# A nanobody against an Akkermansia metallophosphoesterase

The surface this nanobody covered was a helix rich in histidine and lysine, with a neighbouring strand and loops, on a metallophosphoesterase family protein from unclassified Akkermansia. All structures were predicted, and every binding verdict was computed from their interfaces rather than measured.

Target: MLIAAISDIHDHTVNLALILEEIRESNCSRIVCMGDICEPSTLHELIESTRGIPVDIAYGNNDEAYGLQMVASKAAHITLQGSVGKLTSDNFKLAFTHYPHHAGKLAASGMYDAVLYGHDHRAAVSRIGSCILANPGEVVGNRSGKSSYGILDTEAKTFTIHPLTFHP

Starting nanobody: QVQLVESGGGLVQAGGSLRLSCAASRSDLRFDSMGWYRQAPGKQRELVADIIGADDKVYADSVKGRFTIARDNAKNTAYLQMNSLKPEDTAVYYCNADRYAGGFLELWGQGTQVTVSS

The predicted pose of the binder on its target:
């Protein structure tokens, strides 16, 4: 199963749309978001661009839960999972959360095959034991200078960072 | 300003039980996680158990089924029930808590010794 991962959108709907177009071409069966969307209007754009694909979301520090819940209540394919999101597919156990410190604890527990996080806007892939510990980078692209997303392959047990490319 | 105060450590025979407590000195400050690490002599500090958010419990493989973590948010206190203790559980146990609201804050207790004799 291929799972696309995004984080730290920070209302950059242009980069979000470009990333979601690349994700649609990648045969991903699910999308996970590690938060910092931030505005309800940005979540609305995410909803409209992902119809037909389940999207699971953990909250970030800049997300306002009430406004996001109001928008998400209108979309059956969107699940707001709170502080820690979880998915299991074919005995592959995935956790996702916004904060790196919490992700480290989850990865060190031995409970998960992968833990995904965001918050620091830095794309990274590492392991704690056999557990993948990864950040897809930021959609917004203004803190690191790069916009990116990730693809988790649950069969290969790999996480690959995909920078967003712009035409010159 | 805020301190974590541990209690409940001590000497116990193998197969015995202990209950550790960790109380924050301010009951009004909410933490995003509270939990326990341990460090045996000559080893690196390792995660034992943690509660993230409302009720996401995390356990090290070595303690699953034997240890249970809980929080009382009204008292701003975490508890670690340690059953079926083994000599390998001998370590200093440190309370840890973190919070992200208003900037990242991480706190550590001073540690409490747990010694399991055979």
């Amino acid at each position: 199963m291929l799972i696309a991962a995004i984080s730290d959108i920070h209302d950059h709907t242009v980069n979000l749309a470009l990333i979601l177009e690349e994700i649609r071409e990648s045969n991903c069966s699910r999308i996970v978001c590690m938060g910092d969307i931030c505005e309800p209007s940005t979540l609305h754009e995410l909803i409209e661009s992902t119809r037909g694909i389940p999207v699971d979301i953990a909250y970030g520090n800049n997300d306002e839960a009430y406004g996001l819940q109001m928008v998400a209540s209108k979309a059956a394919h969107i699940t707001l999972q709170g502080s820690v999101g979880k998915l299991t597919s074919d005995n592959f156990k995935l956790a996702f959360t916004h904060y790196p410190h919490h992700a480290g604890k989850l990865a060190a527990s031995g409970m998960y095959d992968a833990v995904l996080y965001g918050h620091d806007h830095r794309a990274a892939v590492s392991r704690i034991g056999s557990c993948i510990l990864a950040n897809p980078g930021e959609v917004v692209g203004n803190r690191s200078g790069k916009s990116s997303y990730g693809i988790l392959d649950t069969e290969a047990k790999t996480f690959t960072i995909h920078p967003l490319t712009f035409h010159p | 300003q805020v301190q974590l105060v541990e209690s409940g450590g001590g000497l116990v025979q193998a197969g015995g039980s202990l209950r550790l407590s960790c109380a924050a000195s301010r009951s009004d400050l909410r933490f995003d996680s509270m939990g326990w690490y341990r460090q045996a002599p000559g080893k690196q500090r390792e995660l034992v158990a943690d509660i993230i958010g409302a009720d996401d419990k995390v356990y090290a493989d070595s303690v699953k089924g034997r240890f249970t973590i809980a929080r009382d948010n009204a008292k701003n206190t975490a508890y670690l029930q340690m059953n079926s203790l083994k000599p390998e559980d001998t370590a200093v146990y440190y309370c840890n808590a973190d919070r992200y609201a208003g900037g990242f804050l991480e706190l550590w207790g001073q540690g409490t010794q747990v010694t399991v004799s055979s």

Numbering runs sequentially along each chain, not by an antibody scheme. Each variant was made from the baseline, the best design up to that point.

## The target helix and the binder loops around it

The first variant changed glycine 53 to lysine in CDR2, where the glycine had only grazed the target's Ser83. What this produced was far weaker predicted binding, with no reliable pose. The loop may need glycine's flexibility or small size.

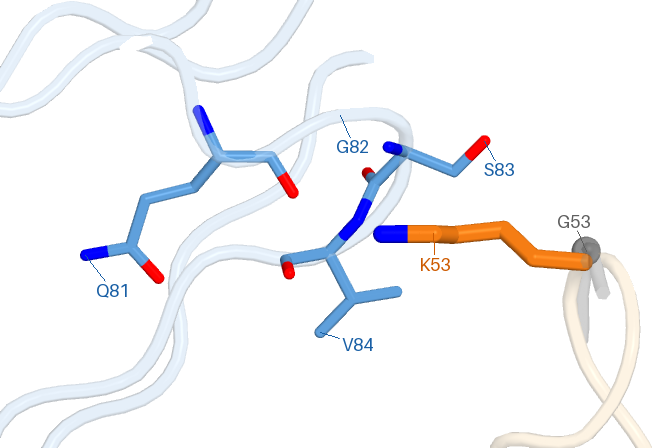
Glycine 53 to lysine, overlaid on the earlier pose near target Ser83 and Val84, with old side chains gray, new ones orange and target residues blue. Only one of the repeated predictions is pictured each time, with dashes for its possible hydrogen bonds; some don't hold up in repeat predictions, and the text doesn't count them.

Aspartate 98 to isoleucine altered a CDR3 residue that lay against the target's His101, hydrogen-bonded to His102 and formed a salt bridge with Lys105. With isoleucine in place, the binder was predicted to bind far more loosely. No dependable pose emerged, plausibly because a hydrocarbon can make neither polar interaction.

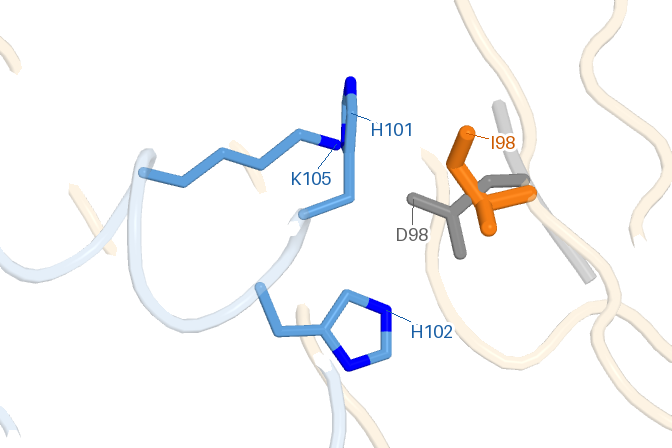
Aspartate 98 to isoleucine beside target His101, His102 and Lys105.

Serine 33 to asparagine came with glutamate 106 to valine, replacing hydrogen-bond partners of the target's Lys105 and His101, respectively. Modelled in complex, this variant seemed a much weaker binder. Its placement was uncertain, and either edit could have disturbed the polar contacts.

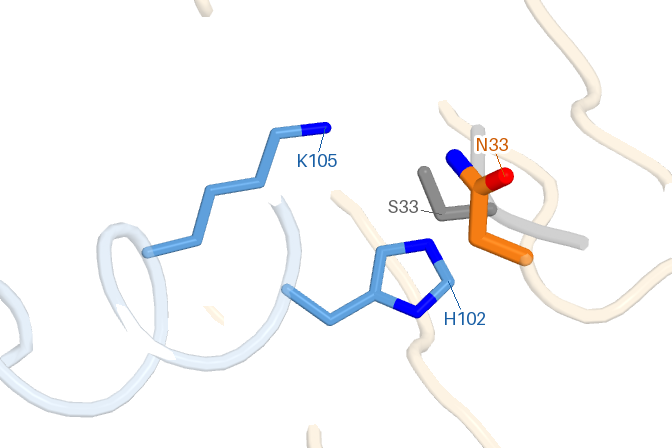
Serine 33 to asparagine near target His102 and Lys105.

Aspartate 98 to glycine removed the side chain that engaged the target's His101, His102 and Lys105. Of the two, baseline and variant, the baseline was by far the better predicted binder. Again there was no trustworthy pose, suggesting that isoleucine's bulk had not been the whole problem.

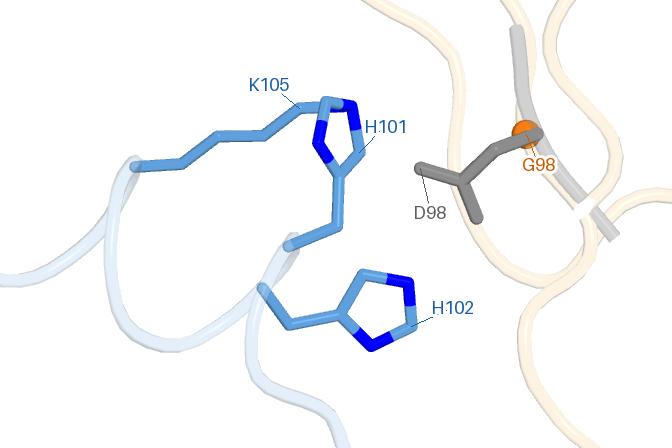
Aspartate 98 to glycine, overlaid on the earlier pose by target His101, His102 and Lys105.

Aspartate 32 to lysine was paired with isoleucine 52 to leucine. The aspartate had brushed the target's His102, while the isoleucine rested on Val84, His102 and Leu106. The pair produced far weaker computed binding and no convincing pose. Added positive charge near Lys105 or altered packing might have been responsible.

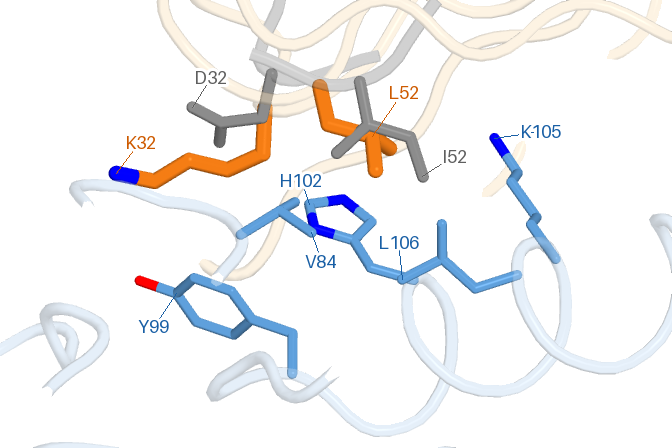
Aspartate 32 to lysine and isoleucine 52 to leucine amid target Val84, Tyr99, His102, Lys105 and Leu106.

## The two ends of the helix

Valine 58 to isoleucine accompanied tyrosine 100 to asparagine. The valine had touched the target's Ser109, and the tyrosine Tyr99 and His102. With both edits, the binder was expected to bind more tightly, and this became the baseline. Ile58 reached the target's Lys105 and Leu106, while Asn100 kept only Tyr99. The longer Ile58 may have covered the helix better, though neither edit was tested alone.

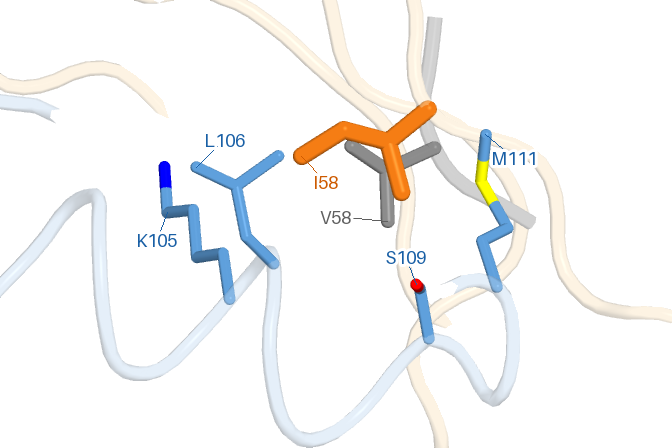
Valine 58 to isoleucine near target Lys105, Leu106, Ser109 and Met111.

Aspartate 98 to tyrosine put a ring in place of the acid facing the target's His101, His102 and Lys105. In the model, this variant appeared a weaker binder. Tyr98 leaned on both histidines, and Asn100 gained a hydrogen bond to the target's His119, but the salt bridge vanished. The binder's Ser33 and Asn96 also released Lys105, Ser33 switching to His102. All three replacements thus pointed to a need for the acid.

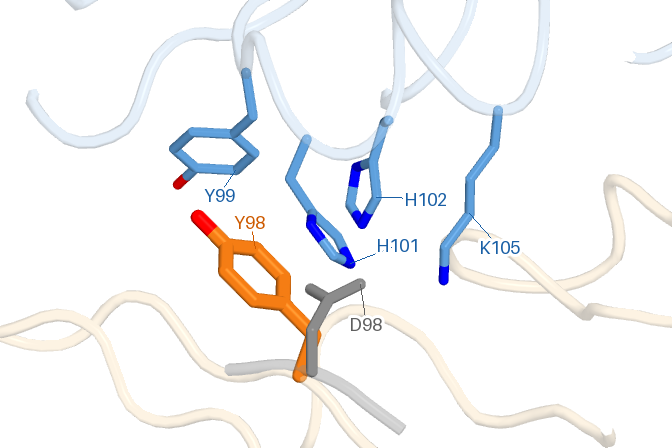
Aspartate 98 to tyrosine among target Tyr99, His101, His102 and Lys105.

Aspartate 32 to threonine, asparagine 100 to methionine and glutamate 106 to histidine came together. The old residues had respectively skimmed the target's His102, touched Tyr99 and hydrogen-bonded to His101. Of the two designs, the baseline was predicted to bind much better. The variant had no credible pose, so contacts could not identify the cause.

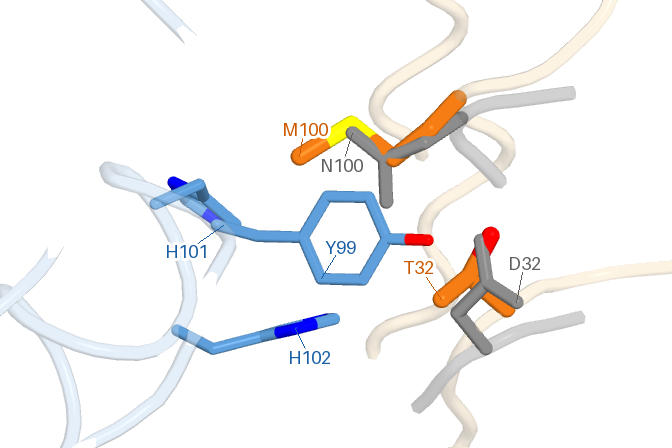
Aspartate 32 to threonine and asparagine 100 to methionine near target Tyr99, His101 and His102.

## CDR2 and the strand side of the site

Aspartate 56 to threonine changed a residue that sat on the target's Val84 and formed a salt bridge with Lys86. The result was tighter predicted binding, and the edit was kept. Thr56 packed against both residues and hydrogen-bonded to Lys86. Its methyl and hydroxyl probably suited this partly greasy spot better than a charge.

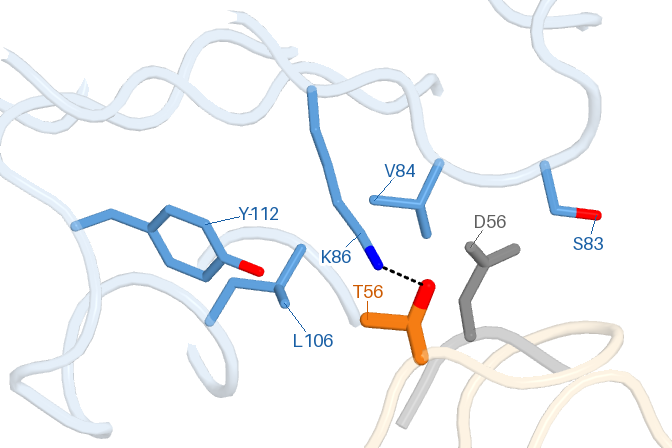
Aspartate 56 to threonine near target Val84, Lys86, Leu106 and Tyr112.

Lysine 57 to isoleucine involved a residue with only glancing contact to the target's Met111. Carrying this edit, the binder was predicted to bind about as before, so the baseline stayed. Ile57 was just as peripheral, which likely explained the indifference.

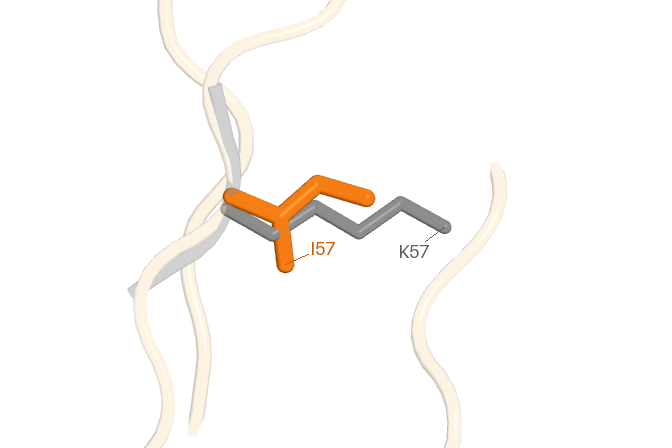
Lysine 57 to isoleucine, with no target residue near enough to draw.

## CDR1, CDR3 and the aromatic patch

Aspartate 32 to leucine and asparagine 100 to tyrosine were combined with lysine 57 to isoleucine. Asp32 and Lys57 had scarcely met the target's His102 and Met111, while Asn100 lay on Tyr99. The modelled variant seemed a stronger binder, and all three edits were carried forward. Leu32 settled on the target's Tyr99 and His102, and the restored Tyr100 spanned Asn61, Tyr99 and His119. Since the Ile57 edit alone had changed little, better coverage of these rings was the likelier explanation.

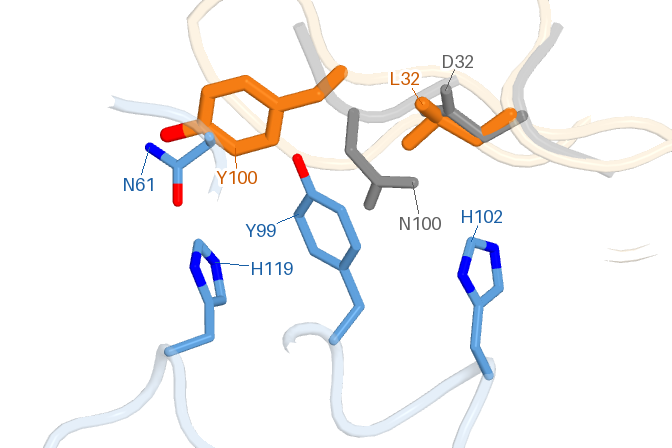
Aspartate 32 to leucine and asparagine 100 to tyrosine by target Asn61, Tyr99, His102 and His119.

Next came leucine 32 to glycine, aspartate 55 to isoleucine and isoleucine 57 to alanine. Only the leucine had made firm contact, with the target's Tyr99 and His102. Between baseline and variant, the prediction favored the baseline. Gly32 hardly reached His102, Tyr100 shifted from the target's Asn61 toward His101, and Thr56 lost its hydrogen bond. Missing leucine packing was a plausible, unisolated cause.

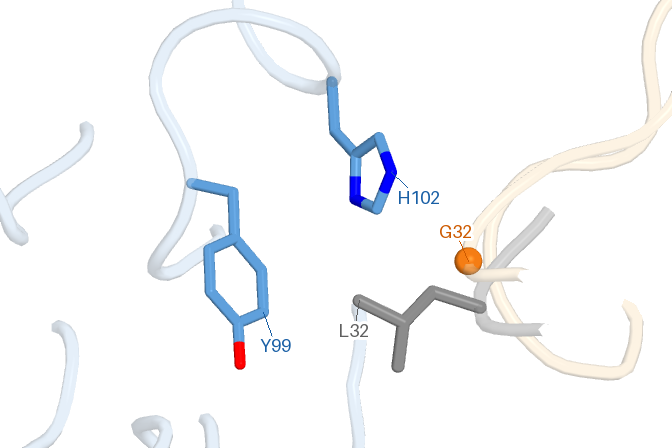
Leucine 32 to glycine beside target Tyr99 and His102.

Tyrosine 100 to leucine joined phenylalanine 104 to tyrosine. The former had covered the target's Asn61, Tyr99 and His119, the latter Tyr99, His101 and His102. What they produced was much weaker predicted binding. Leu100 retained only Asn61, and Tyr104 only His101, now with a hydrogen bond. Both had left Tyr99, and one new bond apparently could not replace that packing.

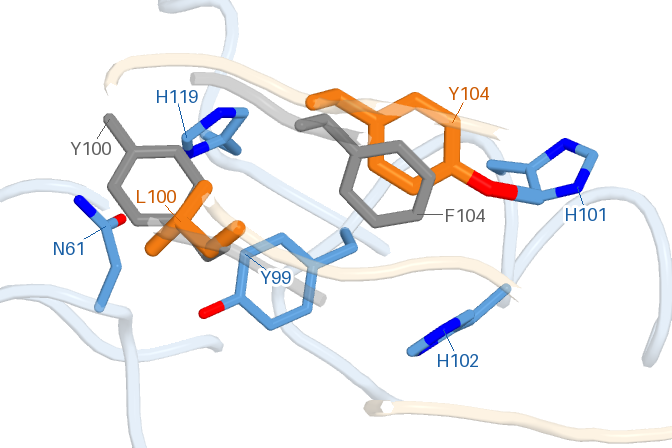
Tyrosine 100 to leucine and phenylalanine 104 to tyrosine near target Asn61, Tyr99, His101, His102 and His119.

## The helix face and its margins

Serine 33 to tyrosine was made with isoleucine 57 to tryptophan. The serine had hydrogen-bonded to the target's Lys105, and the isoleucine had grazed Met111. So edited, the binder was expected to bind far more loosely. Trp57 stayed marginal. Tyr33 pressed on His102 and Lys105 and kept the hydrogen bond, and the binder's Tyr37 added another, but Asp50 and Asp98 both lost their salt bridges to Lys105. The ring probably crowded that lysine away from its acidic partners.

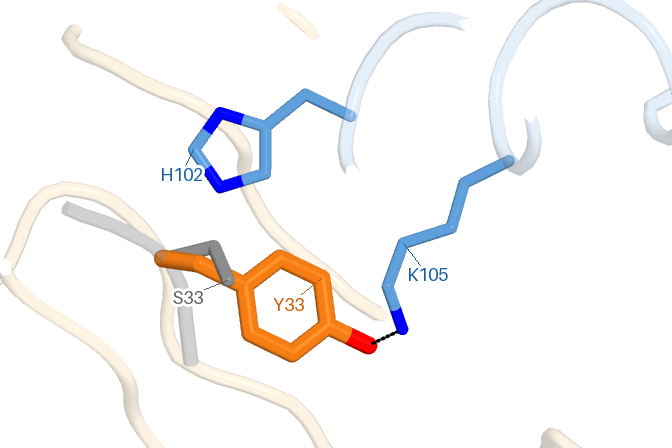
Serine 33 to tyrosine against target His102 and Lys105.

Arginine 30 to serine changed a CDR1 residue without lasting target contact. The modelled variant seemed about equal as a binder and was not kept. Ser30 also stayed clear of the target, consistent with a minor role, although Ser33 lost its hydrogen bond to Lys105.

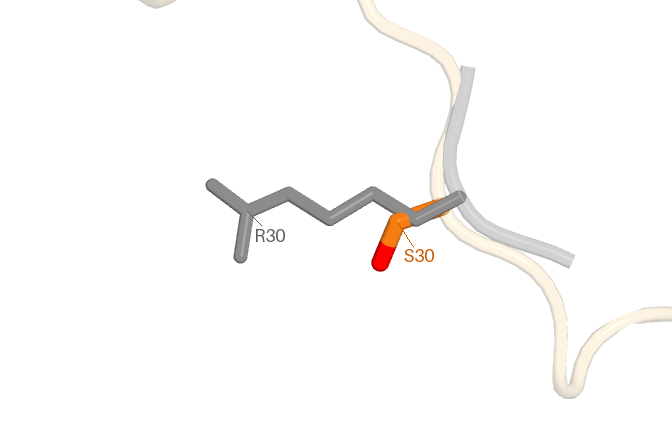
Arginine 30 to serine, with no target residue within drawing range.

Isoleucine 52 to leucine, tyrosine 59 to valine and glutamate 106 to phenylalanine were combined. Ile52 had rested on the target's His102, Lys105 and Leu106, Tyr59 had skimmed Ser109, and Glu106 had hydrogen-bonded to His101. Of the two, the baseline was the better predicted binder. Leu52 and Asn96 lost contact with Lys105, Val59 made no steady contact, and Phe106 merely lay against His101. Losses at either Lys105 or His101 could have accounted for it.

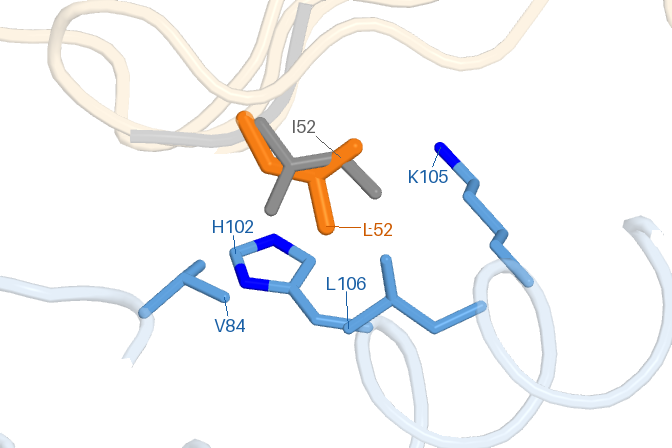
Isoleucine 52 to leucine near target Val84, His102, Lys105 and Leu106.

## What this target wants from a binder

The best design carried aspartate 32 to leucine, aspartate 56 to threonine, lysine 57 to isoleucine and valine 58 to isoleucine. It had a confidently modelled interface and was predicted to bind far better than the start.

Final nanobody: QVQLVESGGGLVQAGGSLRLSCAASRSDLRFLSMGWYRQAPGKQRELVADIIGADTIIYADSVKGRFTIARDNAKNTAYLQMNSLKPEDTAVYYCNADRYAGGFLELWGQGTQVTVSS

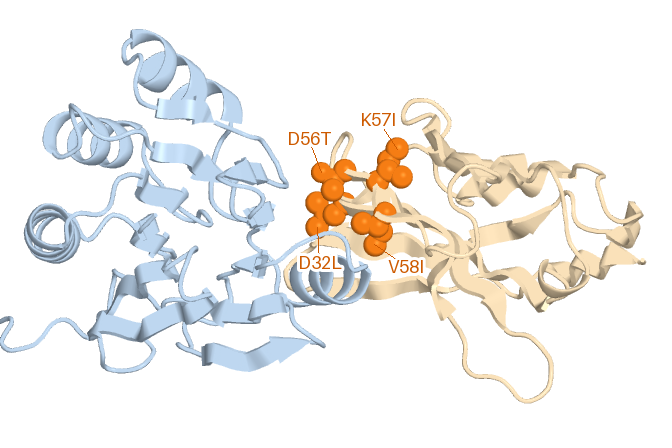
The final complex, with the target pale blue, the binder pale orange and changed side chains as orange spheres.

The predictions favored surrounding the target's Lys105 with the binder's acidic Asp50 and Asp98 and small, polar Ser33 and Asn96, while Glu106 hydrogen-bonded to His101. Evidence was clearest for Asp98, as Asp50 and Asn96 were never varied.

Around that core they favored packing: binder Leu32, Tyr100 and Phe104 over the target's Tyr99 and histidines, Ile52 and Ile58 along the helix, and Thr56 against Val84 and Lys86. Binder positions 30 and 57 seemed tolerant. The predictions argued against removing the acid at 98, putting lysine at 53 and, less directly, enlarging Ser33 or giving up packing on the aromatic patch.